The target is an iron-binding zinc finger CDGSH type domain-containing protein from Actinomycetes.

Target sequence: MSEQPEAAVVIKVVDNGPYQVKGPVRVVDHDNNAFDLGPGRTQLLCRCGRSARKPFCDGSHTRTGFAATDRATKPDSDDSAT

Starting minibinder, 69 residues: SNEVEDNIEAIEQMIDALVDILKKEGYDAKKAKKALKKVLEDYKKDPKKTLSEVMQELGKIVLKVIANQ

In silico complex, binder last:
């Protein structure tokens, strides 16, 4: 029920960088205690694994040369023949 | 929601995180904070860069501060 709305939360996978989470979320640890997110709609979560402030991004991806340009589509995978 | 407004919030959060780390590691964060905030102000005036590009600019500033100490 209501499982197919427009996404209230969007997670953008920023090239060579963090996950940018846009919208109202809670971030909880393993024991379900919530992190304090501060004001605003966007959160930056570590993707590179090198943040000193995990799970949040601290900019380490720029200092460690983290490279990732993941895409949800692969243009040549399903085009069998025309 | 507005992509530019979301990016402004992200840049602000990144600047705060970078300044905090510079302070905790014993660097003089005052000059760095000024340069980092200038990147944000330039983005507000002409928001054509991607968030990835802006974050790289912020990282270069931090690396210069670290290298000069």
């Amino acid at each position: 029920m209501s499982e197919q709305p427009e996404a209230a939360v969007v997670i953008k996978v920023v090239d060579n960088g963090p996950y940018q989470v846009k919208g109202p979320v809670r971030v909880v640890d393993h024991d379900n205690n919530a992190f304090d997110l501060g004001p605003g709609r966007t959160q930056l979560l570590c993707r590179c694994g090198r943040s000193a402030r995990k799970p949040f991004c601290d900019g380490s991806h720029t200092r460690t040369g983290f490279a990732a340009t993941d895409r949800a589509t692969k243009p040549d995978s399903d085009d069998s023949a025309t | 929601s507005n992509e530019v407004e979301d990016n402004i919030e992200a840049i602000e959060q990144m600047i705060d995180a970078l300044v905090d780390i510079l302070k905790k590691e014993g660097y003089d964060a005052k000059k760095a904070k000024k340069a980092l905030k200038k990147v944000l102000e330039d983005y507000k005036k002409d928001p054509k860069k991607t968030l990835s590009e802006v974050m790289q600019e912020l990282g270069k500033i931090v690396l210069k501060v670290i290298a000069n100490q």

The structures and the effects of each substitution are computational predictions, not measurements.

The first variant changes binder Asn7 to Tyr in helix 1, where the asparagine only grazes target Gln20. Predicted binding is much weaker than for the starting design, which remains the parent sequence. The variant cannot be placed reliably on the target, so its contacts are unknown. A light contact can look like spare room, but there may be too little here for an aromatic ring.

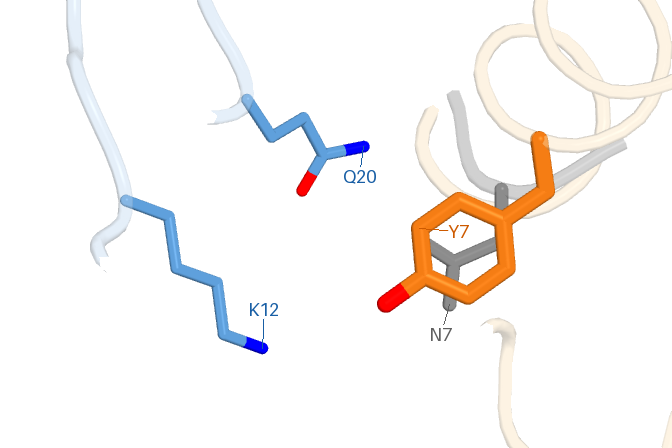
Binder Asn7 to Tyr near target Lys12 and Gln20, with the old side chain in gray, the new one in orange and target residues in blue. Here and below, any dashes link polar atoms that lie close in one sampled model; the discussion ignores those that don't recur across predictions.

In helix 3, binder Leu51 rests against target Gln20, and the next substitution is Leu51 to Phe. This is predicted to impair binding severely, and no dependable bound arrangement emerges. Both residues are hydrophobic, so the likely problem is shape: a flat, rigid ring may not fit where the smaller, branched leucine does.

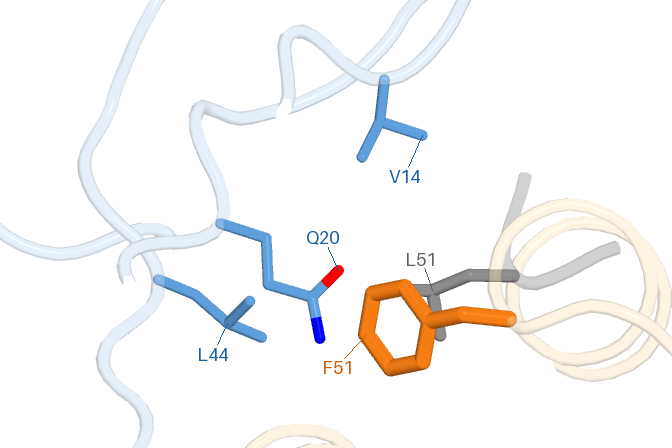
Binder Leu51 to Phe, with target Val14, Gln20 and Leu44.

Binder Met55 to Gln alters a helix 3 residue that lies against target Pro18 and Leu44. Predicted binding is weaker, and the binder's position becomes uncertain. Glutamine has about the reach of methionine but ends in a polar amide, which probably gains little by giving up water to sit on two nonpolar side chains.

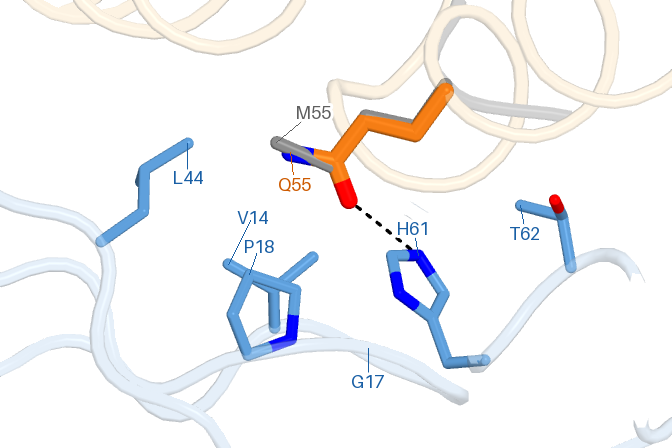
Binder Met55 to Gln, with target residues including Val14, Pro18 and Leu44.

Near the start of helix 1, binder Glu3 forms salt bridges with target Lys12 and Lys22. Changing Glu3 to Ser is predicted to impair binding. There is no trustworthy complex to inspect, but serine is short and neutral, so lost attraction to the lysines is a reasonable explanation.

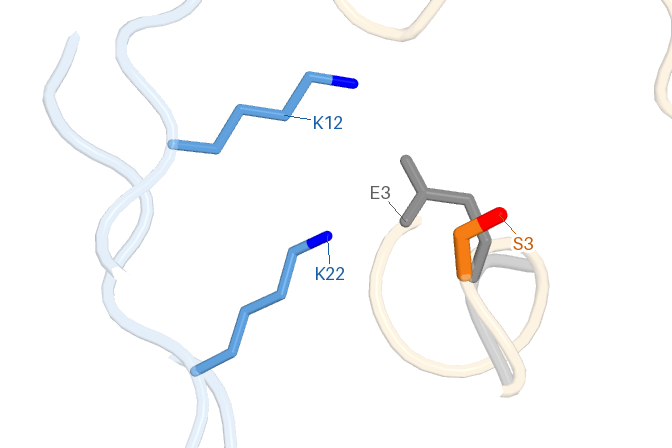
Binder Glu3 to Ser, beside target Lys12 and Lys22.

The binder's Gly59, in helix 3, makes only glancing contact with target Thr62. With Gly59 to Phe, predicted binding is far weaker, and where the binder would sit is unclear. Glycine is usually a poor helix former, but its lack of a side chain lets a helix approach another surface closely. A phenyl ring may block that approach.

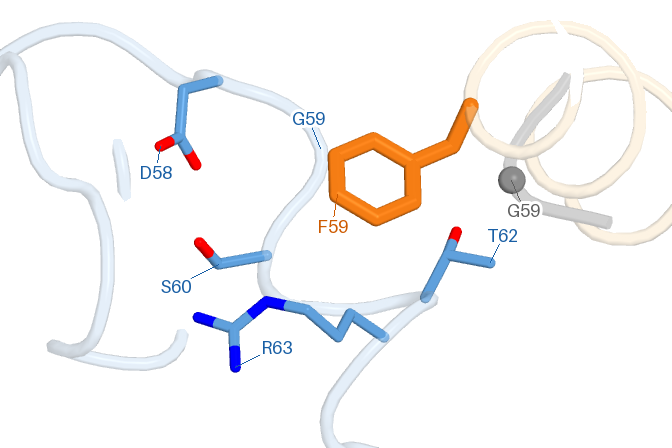
Binder Gly59 to Phe, with target residues including Asp58, Thr62 and Arg63.

Binder Met55 to Glu returns to the side chain that covers target Pro18 and Leu44. The substitution is predicted to impair binding greatly, and it yields no reliable placement. The loss exceeds that with the similarly sized glutamine, which fits the idea of a nonpolar patch, since burying a charge generally costs more than burying a neutral amide.

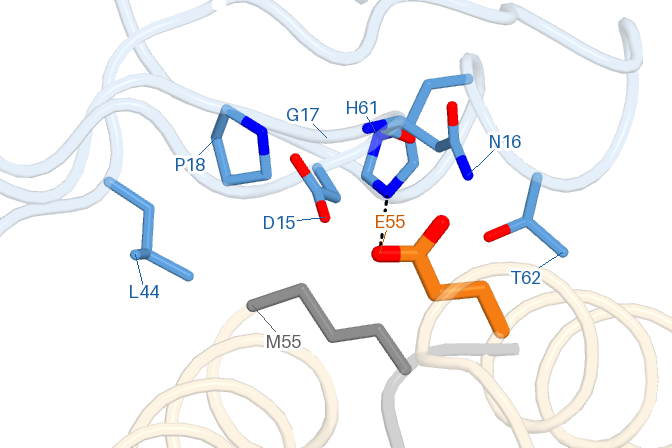
Binder Met55 to Glu, with target residues including Asp15, Pro18 and Leu44.

On helix 1, binder Met14 sits against Cys57 and Gly59 in a target loop. Predicted binding is weaker when the variant changes Met14 to Gln. The new contacts cannot be assigned with confidence. Methionine's flexible, nonpolar end may settle against this loop better than an amide that needs hydrogen bond partners.

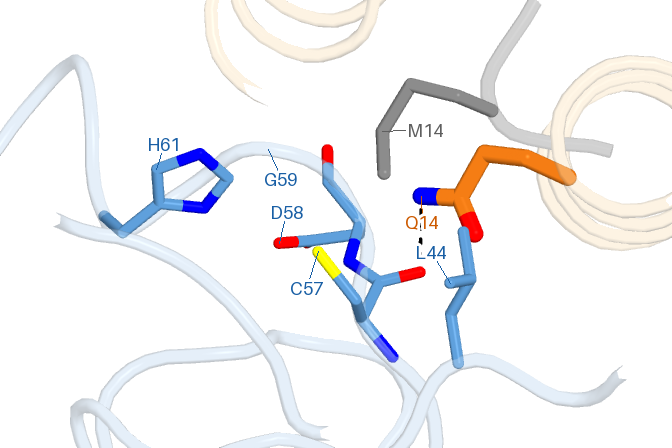
Binder Met14 to Gln, with target Leu44, Cys57, Asp58, Gly59 and His61.

Next comes binder Glu9 to Trp. This helix 1 glutamate touches target Gly40 and Thr42 and hydrogen bonds to the backbone of target Arg41 and Thr42. The change is predicted to impair binding, leaving the bound geometry unresolved. A carboxylate can accept hydrogen bonds from backbone NH groups, and the extra surface of tryptophan presumably does not make up for losing them.

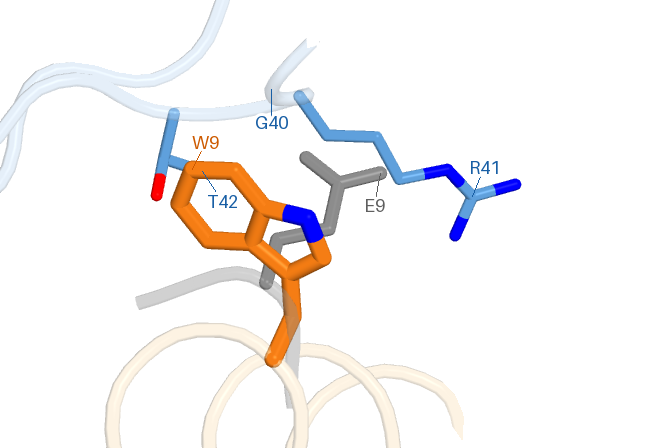
Binder Glu9 to Trp, alongside target Gly40, Arg41 and Thr42.

Binder Asp6 to Lys reverses the charge of a helix 1 residue that lies against target Lys22. Predicted binding is much weaker. No convincing complex is obtained, but repulsion is a plausible cause, because the substitution brings a positive charge to a part of the target that already carries lysines.

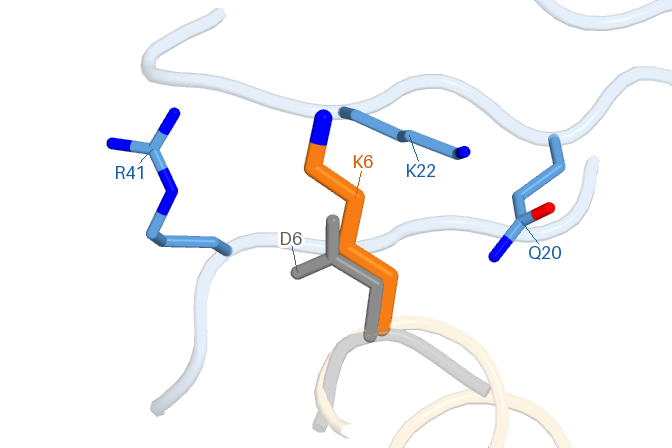
Binder Asp6 to Lys, with the variant overlaid on the parent sequence's pose, near target Gln20, Lys22 and Arg41.

One turn along helix 1, binder Ala10 contacts target Leu44. Changing Ala10 to Val is predicted to impair binding sharply, and the binder has no well-defined position afterward. Valine branches right next to the backbone, so it may crowd a closely fitted spot. It also favors helices less than alanine does.

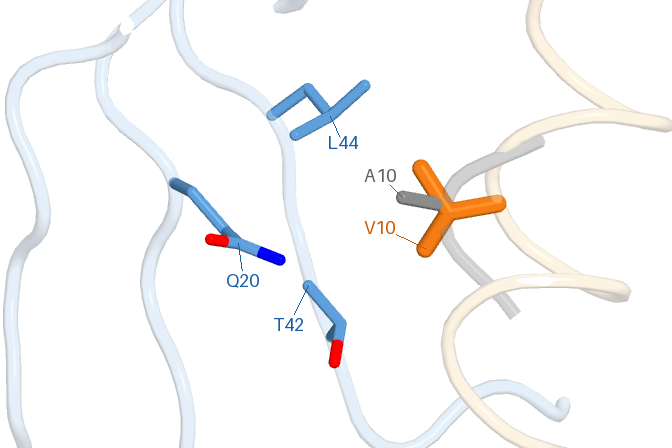
Binder Ala10 to Val, with target Gln20, Thr42 and Leu44.

Binder Ile21 to Val removes a methyl group from a helix 1 side chain that leans on target Asp58. Predicted binding is stronger, and this variant becomes the parent sequence. The valine only brushes target Asp58 and Arg63. Less nonpolar bulk beside these charged residues might help the binder settle in this particular sequence, but the contacts do not really explain the gain.

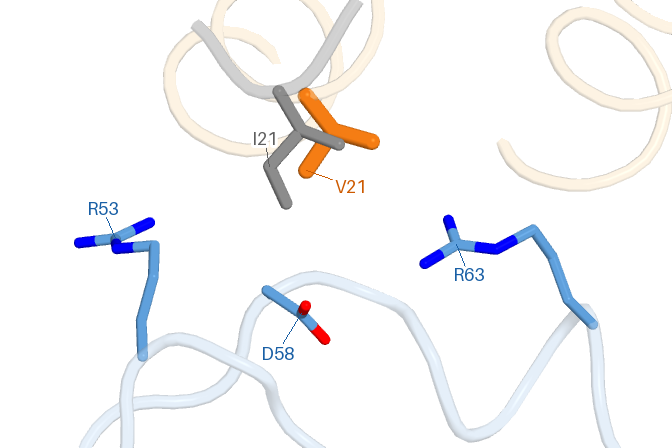
Binder Ile21 to Val, with target Arg53, Asp58 and Arg63.

With Val21 carried forward, the next variant changes binder Glu3 to Phe, replacing the salt bridge partner of target Lys12 and Lys22. Predicted binding is far weaker than for the parent sequence, with no reliable view of the new contacts. Aromatic rings can interact with cations, but here a ring appears to be a poor replacement for a negative charge.

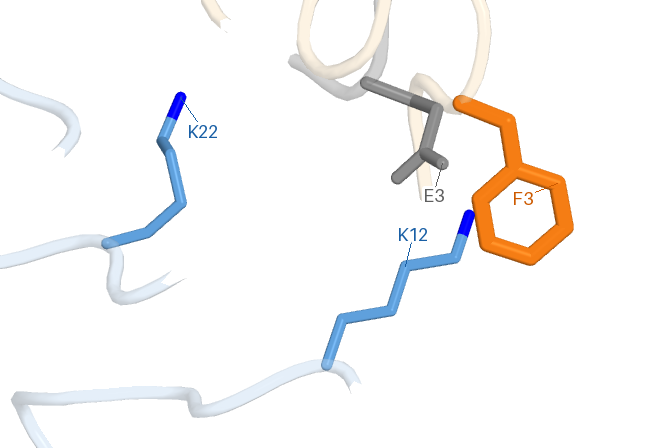
Binder Glu3 to Phe, beside target Lys12 and Lys22.

Binder Glu3 to Arg replaces the same lysine-paired glutamate with a long, basic side chain. This is predicted to impair binding severely. The complex is too uncertain to read, though arginine would be expected to repel target Lys12 and Lys22. Serine, phenylalanine and arginine all lack the carboxylate, which suggests that negative charge is what this position supplies.

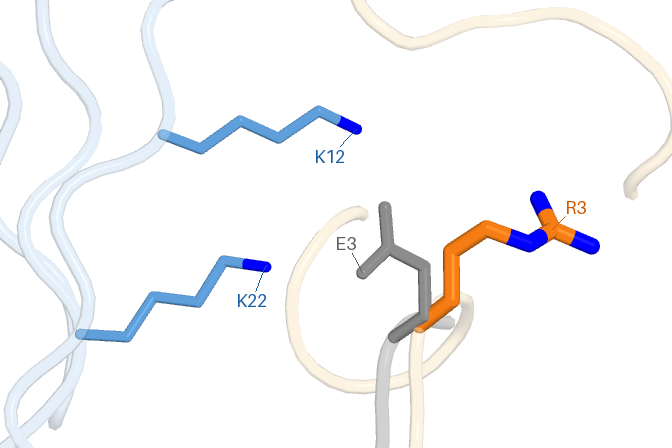
Binder Glu3 to Arg, beside target Lys12 and Lys22.

In helix 1, binder Gln13 lies against target Thr42 and hydrogen bonds to its backbone. Changing Gln13 to Ile is predicted to improve binding, so Ile13 joins Val21 in the parent sequence. The isoleucine gives up the hydrogen bond but contacts both Thr42 and Leu44 on the target strand. Meanwhile, binder Glu9 gains a hydrogen bond to target Thr42 and loses its contact with target Gly40.

Residues two apart on a strand point the same way, so the threonine's methyl group and the leucine can offer one continuous nonpolar surface. Covering it probably outweighs the lost hydrogen bond, and the adjustment at binder Glu9 may contribute too.

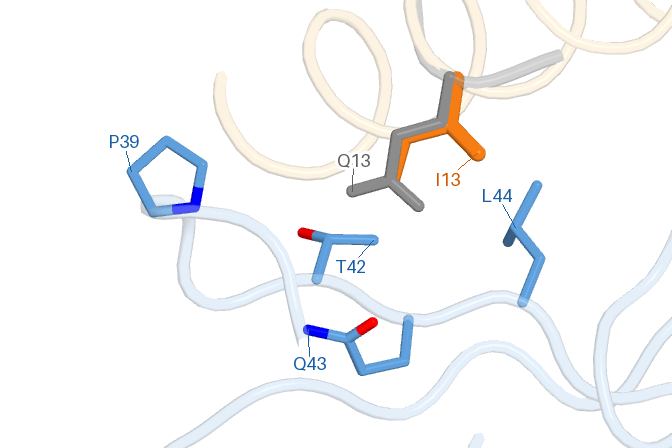
Binder Gln13 to Ile, with target Pro39, Thr42, Gln43 and Leu44.

Binder Leu18 to Gln changes a helix 1 residue that lightly touches target Asp58, Gly59 and Arg63. Predicted binding is stronger, and Gln18 is kept in the parent sequence with Ile13 and Val21. The glutamine still skims target Asp58 and Gly59, but no longer Arg63. Elsewhere, binder Gln56 regains the contact with target Thr62 that it has in the starting design, while binder Met14 loses contact with target Gly59 and binder Ala17 with target Asp58.

An amide may suit this charged edge better than leucine does, and the scattered changes suggest a small shift in how the binder sits. No new contact at position 18 itself accounts for the result.

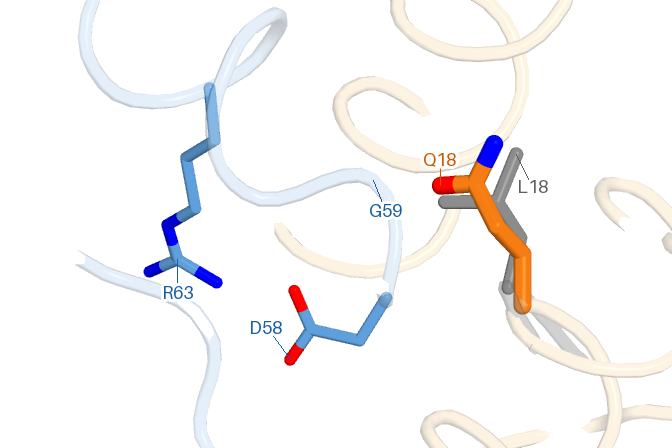
Binder Leu18 to Gln, with target Asp58, Gly59 and Arg63.

Binder Val21 to Ile restores the starting residue at a position where valine now just grazes target Asp58. Predicted binding is essentially unchanged, and the parent sequence keeps Val21. The isoleucine again rests against target Asp58, with no evident benefit from the fuller contact. Valine's earlier advantage does not show with Ile13 and Gln18 present, so the preference here seems to depend on the surrounding sequence.

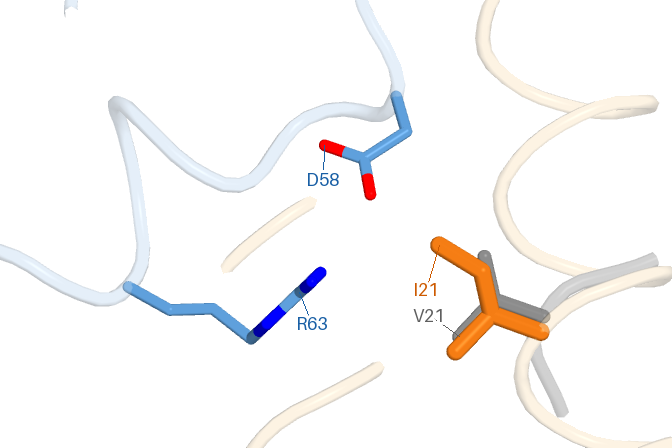
Binder Val21 to Ile, with target Asp58 and Arg63.

The best design overall combines Gln13 to Ile, Leu18 to Gln and Ile21 to Val, all in helix 1. Its predicted binding is much stronger than that of the starting design, and its interface is modelled with confidence.

Final sequence: SNEVEDNIEAIEIMIDAQVDVLKKEGYDAKKAKKALKKVLEDYKKDPKKTLSEVMQELGKIVLKVIANQ

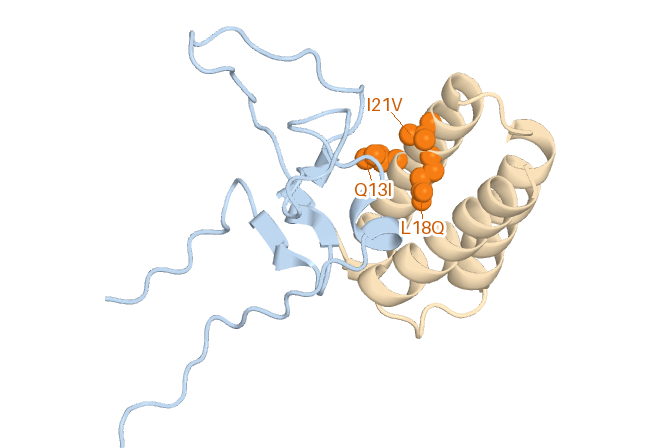
The whole final complex, with the target in pale blue, the binder in pale orange and the substituted binder side chains Ile13, Gln18 and Val21 as orange spheres.

For this target, the predictions favor a closely fitted nonpolar cluster around target Leu44, which binder Ala10, Ile13, Met14 and Met55 all touch in the final design. Position 10 does better with alanine than with valine, and position 13 with an isoleucine that spans target Thr42 and Leu44. Methionine is favored over the polar replacements tried at positions 14 and 55, where it also reaches target Cys57 and Pro18, respectively. Binder Leu51 adds a nonpolar contact with target Val14.

Around that cluster, the predictions favor acidic side chains on helix 1. In the final design, binder Glu3 pairs with target Lys12, binder Asp6 pairs with target Lys22, and binder Glu9 hydrogen bonds to target Thr42. Near target Asp58, light contact seems sufficient: glutamine is preferred to leucine at binder position 18, and either valine or isoleucine serves at position 21 in the final background. Binder Ser52, Gln56 and Leu63 contact target Asp15, Thr62 and Arg63, respectively, but their preferences are untested.

The changes to avoid, going by the predictions, are removing or reversing the negative charges that face the target's lysines, replacing the hydrogen bonding glutamate at binder position 9 with a large ring, making positions 14 or 55 polar, and adding bulk at binder Asn7, Ala10, Leu51 or Gly59.